The target was a protein-tyrosine-phosphatase from the Bacteroidota/Chlorobiota group.

Target sequence: MIKPNILVICGRNKRRSRTAEHLFKNDDRFNIRSAGLSPQSNRKISENDLNWADLVLVMEGNQKMKIKKIYHYLQLPEIEVLNIPDDYEFMEDELVATLMLEINVVLAAKYNL

Starting minibinder sequence: MSDEELERAIEKLARGEMTREELIEIAKEFFPEKPDPSSDDAIAAYREYRKRLLAERERRRRQ

Co-folded model of the target and the binder:
Amino acid sequence: MIKPNILVICGRNKRRSRTAEHLFKNDDRFNIRSAGLSPQSNRKISENDLNWADLVLVMEGNQKMKIKKIYHYLQLPEIEVLNIPDDYEFMEDELVATLMLEINVVLAAKYNL
Amino acid sequence: MSDEELERAIEKLARGEMTREELIEIAKEFFPEKPDPSSDDAIAAYREYRKRLLAERERRRRQ
């Protein structure tokens, strides 16, 4: 089975998406990158990221809509909304627990992983 | 459901140990009119299932 490429997006790539990447960076089941939509992001999303990804995970519905608006000219990968609010610090225990649950359920449902 | 069964179910969720088959079975319960639920249906059903388990645990802890 070919490993899926998963792109995880939040606003600034400092807390939610950075935590997700950190948690799963050594998971051999799939490849992971993270990025942010804001110009102030630690790492800003690019077309190369979207062309690389098999699945995009965003934290909020407005982030999905923003990607579709900005990159309307691309054939975008599927975008799944995790519904995780911007209420957490990097690696905060509740954020870690929530990301572990949400990402693993998506992997199981979509890729039987 | 016993207290022990509830805690095991919640722990299984926290470890990410739900299989696709288990997620599909949950989805069939939540969307009984759909004989072949999608992966999106399964994710939606999981979110509601998790919410119900956590709420039940909180209810028991207040007793």

Every structure and effect below was predicted by computer, and none was measured in a laboratory.

## Design 1

R20->Y had a negative predicted effect relative to the starting binder, which remained the incumbent. R20, in the binder's second helix, had rested against target N112. With tyrosine the binder could not be placed reliably, so why the ring fared worse than the flexible, charged chain was unclear.

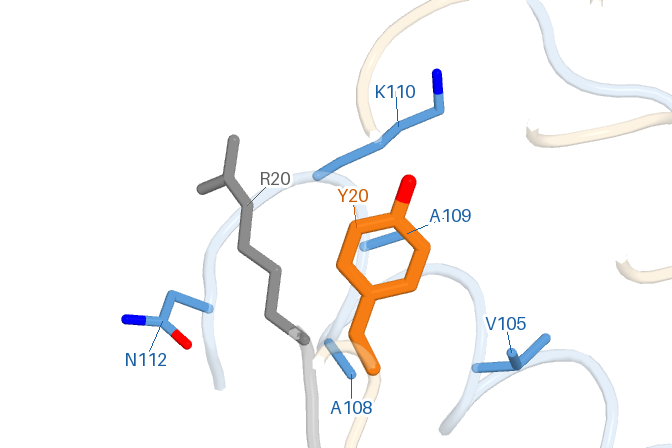
R20->Y overlaid on the incumbent's pose near target A109 and N112, with the old side chain gray, the new one orange and target residues blue. Dashes in these pictures mark polar contacts in a single prediction; the text follows the consensus of the predictions, so the two can differ.

## Design 2

The predicted effect of D40->Y was negative. In the binder's third helix, D40 lay near the like charges of target E78 and E80 but formed a salt bridge with K110. Tyrosine removed the charge behind both interactions, and the binding mode became uncertain. The bridge may have mattered more than the repulsion.

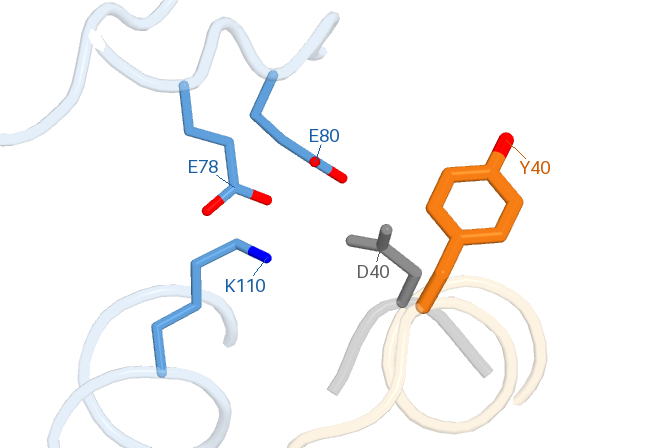
D40->Y with target E78, E80 and K110.

## Design 3

D40->H also gave a negative predicted effect, with no dependable docking. Histidine is smaller than tyrosine but likewise lacks a negative charge to pair with target K110.

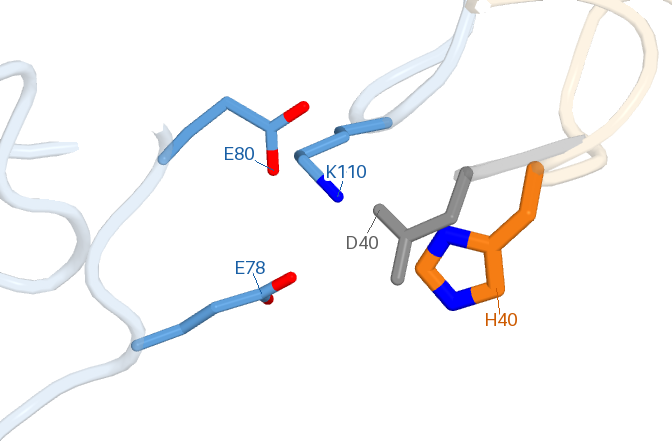
D40->H beside target E78, E80 and K110.

## Design 4

For R20->W, the predicted effect was negative. Arginine's contact with target N112 gave way to an unresolved interface, suggesting that this site accommodated rigid aromatic side chains poorly.

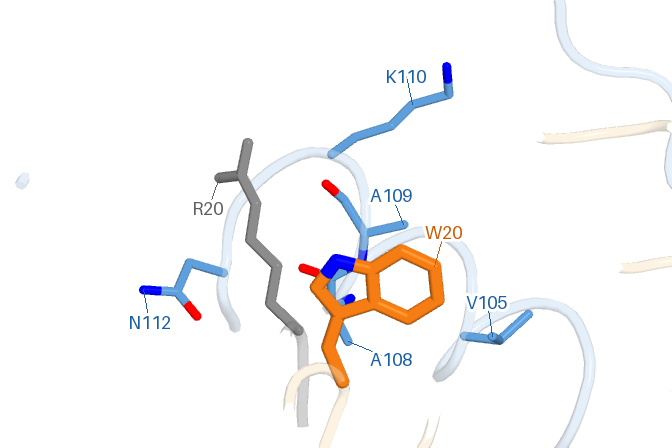
R20->W overlaid on the incumbent's pose near target A109 and N112.

## Design 5

Y46->V had a positive predicted effect and became the incumbent. Valine, in the third helix, kept tyrosine's packing against target V105. Binder L13, I43 and R47 gained packing against target L101, V105 and E102, respectively. A side chain without the polar hydroxyl may have suited this hydrophobic patch better.

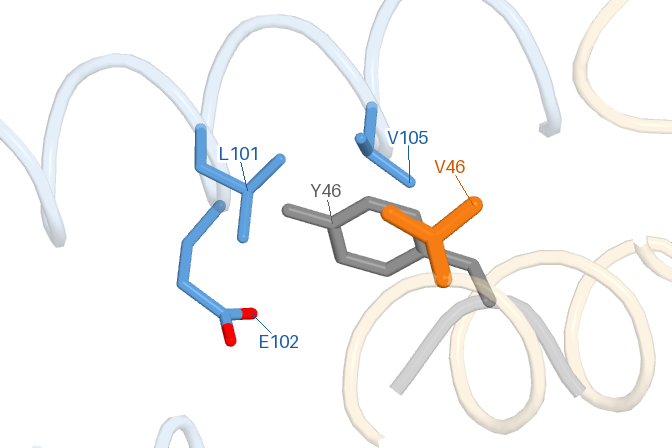
Y46->V with target L101, E102 and V105.

## Design 6

The predicted effect of M18->Q was negative. Both residues at this binder loop position only grazed target A108. Elsewhere, binder I43 lost its packing against target V105, and binder R50 lost a salt bridge with target E94. The local contacts did not explain these changes.

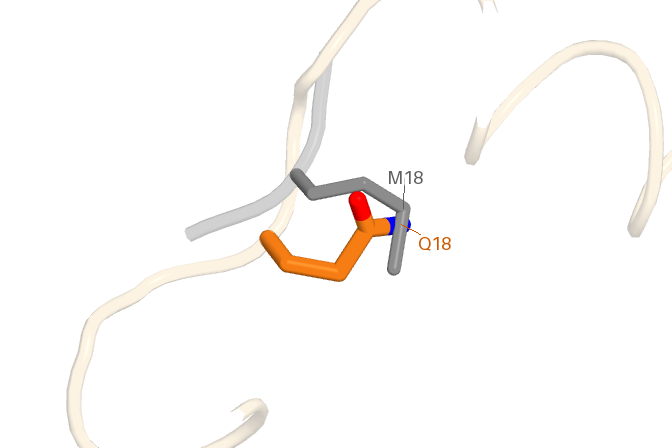
M18->Q, with no target residue near enough to draw.

## Design 7

L13->F produced a strongly negative predicted effect. L13, in the binder's first helix, had packed against target L101, whereas the variant had no credible binding mode. Phenylalanine is also hydrophobic, so its bulk or shape was the likelier problem.

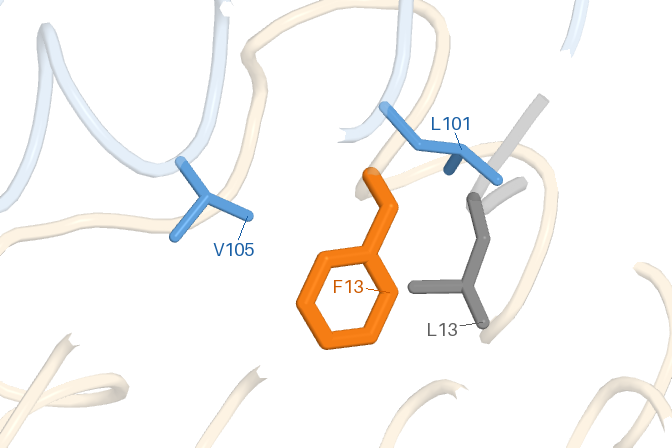
L13->F with target L101 and V105.

## Design 8

With V46->F the predicted effect was positive, and this design became the incumbent. Phenylalanine reached target L101 as well as V105, and binder S39 gained a hydrogen bond to target K110, although the three packing contacts gained in design 5 were lost. Since both valine and phenylalanine outperformed tyrosine, the site appeared to favor a purely nonpolar side chain, with the ring covering more of the patch.

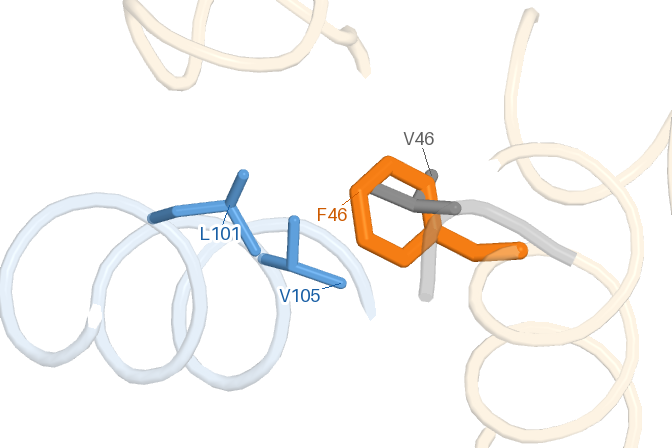
V46->F with target L101 and V105.

## Design 9

L13->Y was strongly negative in its predicted effect. In the incumbent, L13 only brushed target L101, yet tyrosine left the binder's placement in doubt. As with phenylalanine, the ring may have been too bulky for the space around this position.

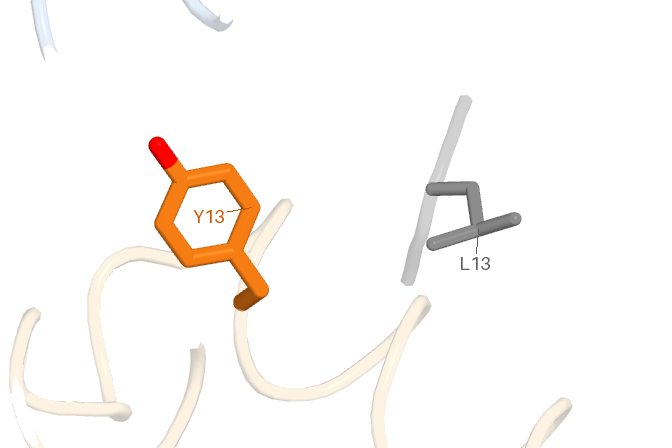
L13->Y overlaid on the incumbent's pose, with no target residue close enough to show.

## Design 10

Tested on the F46 incumbent, D40->Y had a strongly negative predicted effect. No reliable complex emerged, again consistent with a need for the salt bridge to target K110 despite the neighboring glutamates.

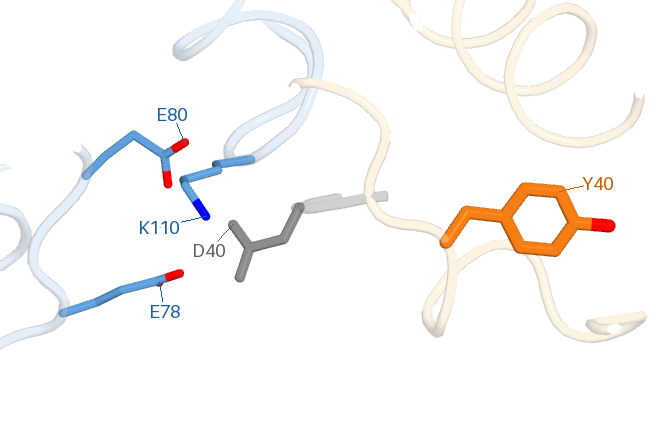
D40->Y overlaid on the incumbent's pose near target E78, E80 and K110.

## Design 11

The predicted effect of R20->W + R47->H was strongly negative. Binder R47, in the third helix, had hydrogen-bonded to the backbone of target V81 and formed a salt bridge with E102, a pairing for which histidine has less reach and charge. The variant's docking was uncertain. Because R20->W had been unfavorable alone, the contribution of R47->H could not be separated.

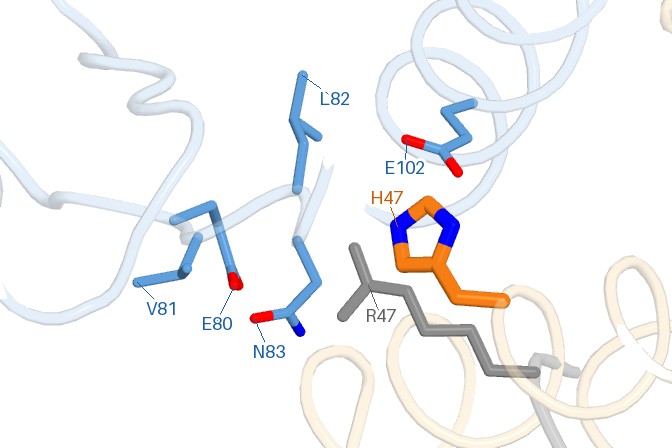
R47->H with target E80, V81 and E102.

## Design 12

L23->Q gave a strongly negative predicted effect. From the second helix, leucine had covered target V105, A108 and A109. These nonpolar side chains offer an amide no hydrogen-bond partner, which may explain why no convincing arrangement was found with glutamine.

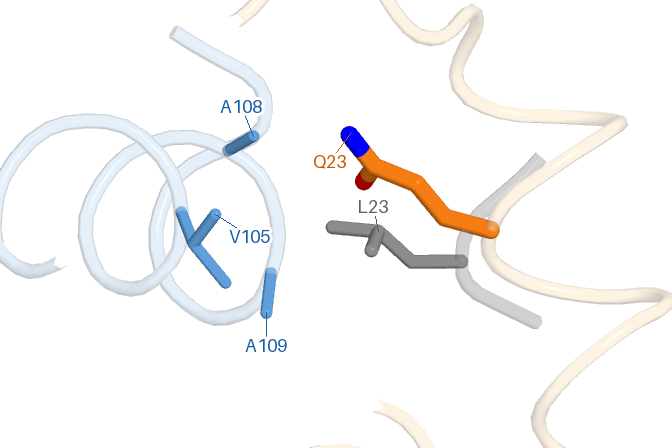
L23->Q overlaid on the incumbent's pose near target V105, A108 and A109.

## Design 13

For A14->Q + F31->A, the predicted effect was strongly negative. Binder A14, in the first helix, had lightly touched target L101, while the loop residue F31 made no consistent target contact. The variant's interface was unresolved. Crowding by glutamine or weaker packing within the binder could have been responsible, but neither mutation was tested alone.

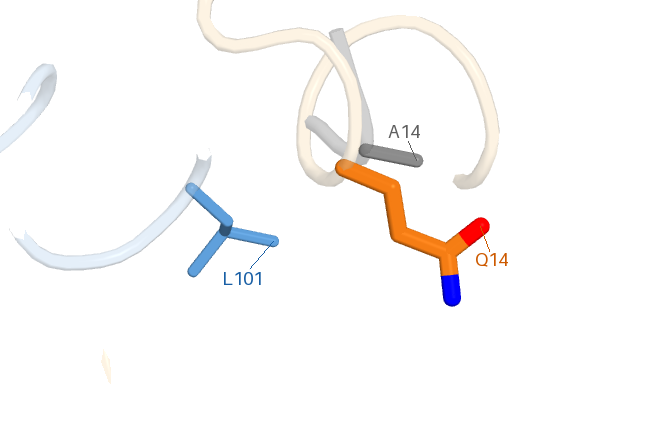
A14->Q overlaid on the incumbent's pose near target L101.

## Design 14

R20->H + R50->Q had a strongly negative predicted effect. Histidine kept the contact with target N112 and added a hydrogen bond to the backbone of A108. In the third helix, glutamine scarcely reached target L101, against which R50 had packed. The binder shifted, and its S39 lost the hydrogen bond to target K110. The new bond evidently did not compensate, though neither mutation could be singled out.

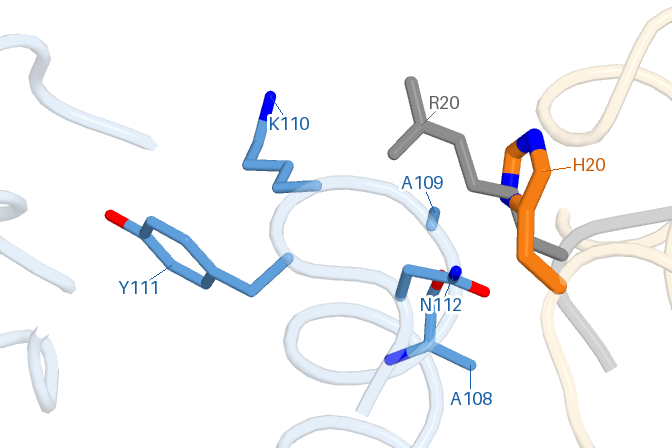
R20->H with target A108, A109 and N112.

## Design 15

Combining L13->F + D40->Y yielded a strongly negative predicted effect and no trustworthy placement. The design enlarged the side chain near target L101 and removed the charge paired with K110, each of which had been unfavorable separately.

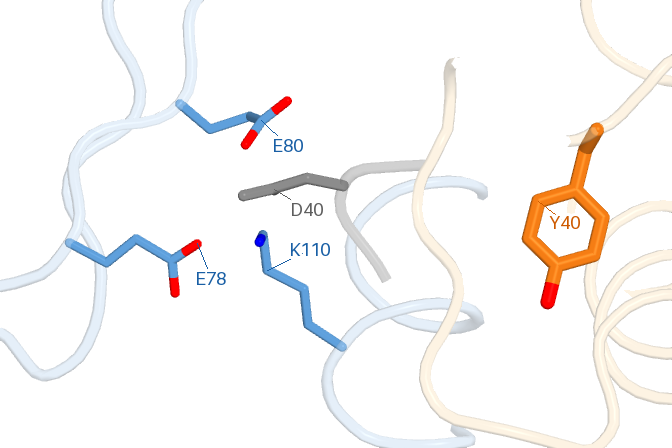
D40->Y superimposed on the incumbent's pose beside target E78, E80 and K110.

## Design 16

The predicted effect of A42->L + Y49->V, both in the third helix, was positive, and the pair was retained. Leucine packed against target A109, where alanine had made no lasting contact. Position 49 had no stable target contact before or after. Binder I10 and L13 gained packing against target L101, and the L13 backbone hydrogen-bonded to target N104, while binder S39 lost its hydrogen bond to target K110. Added hydrophobic coverage was a plausible cause, but the two mutations were not separated.

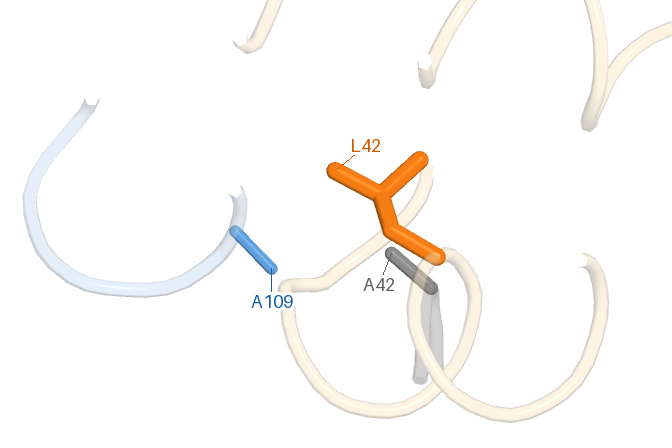
A42->L with target A109.

## Final design

Design 16 was the best overall, carrying A42->L + Y46->F + Y49->V relative to the start. It ranked far above the starting binder, and its interface was predicted with confidence.

Final sequence: MSDEELERAIEKLARGEMTREELIEIAKEFFPEKPDPSSDDLIAAFREVRKRLLAERERRRRQ

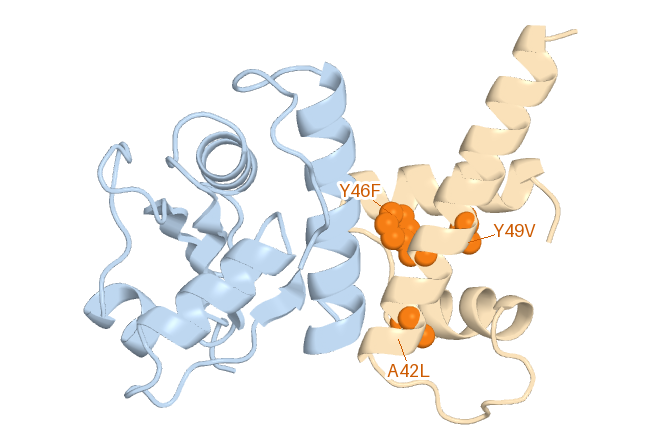
The final complex, with the target pale blue, the binder pale orange and side chains differing from the start as orange spheres.

## What the target favored

The predictions favored nonpolar coverage of the target helix bearing L101, V105, V106, A108 and A109, supplied by binder I10, L13, L23, L42, I43 and F46. Phenylalanine was the best residue tried at 46, and leucine was preferred to aromatic rings at 13 and to glutamine at 23.

Polar contacts surrounded this patch. Binder D40 paired with target K110, and binder R47 with target E102 and the V81 backbone. Binder R20 engaged target A109 and N112, S39 bonded to the target A109 backbone, and R50 contacted target T98 and L101. Backbone hydrogen bonds linked binder L13 and A14 to target N104, and binder G16 to target R29.

The predictions supported keeping an acid at 40, arginine at 20 and methionine at 18. Arginine at 47 and 50 also appeared worth keeping, although each was replaced only alongside another mutation. They argued against rings at 13, 20 or 40, and against polar groups at 23 or 46.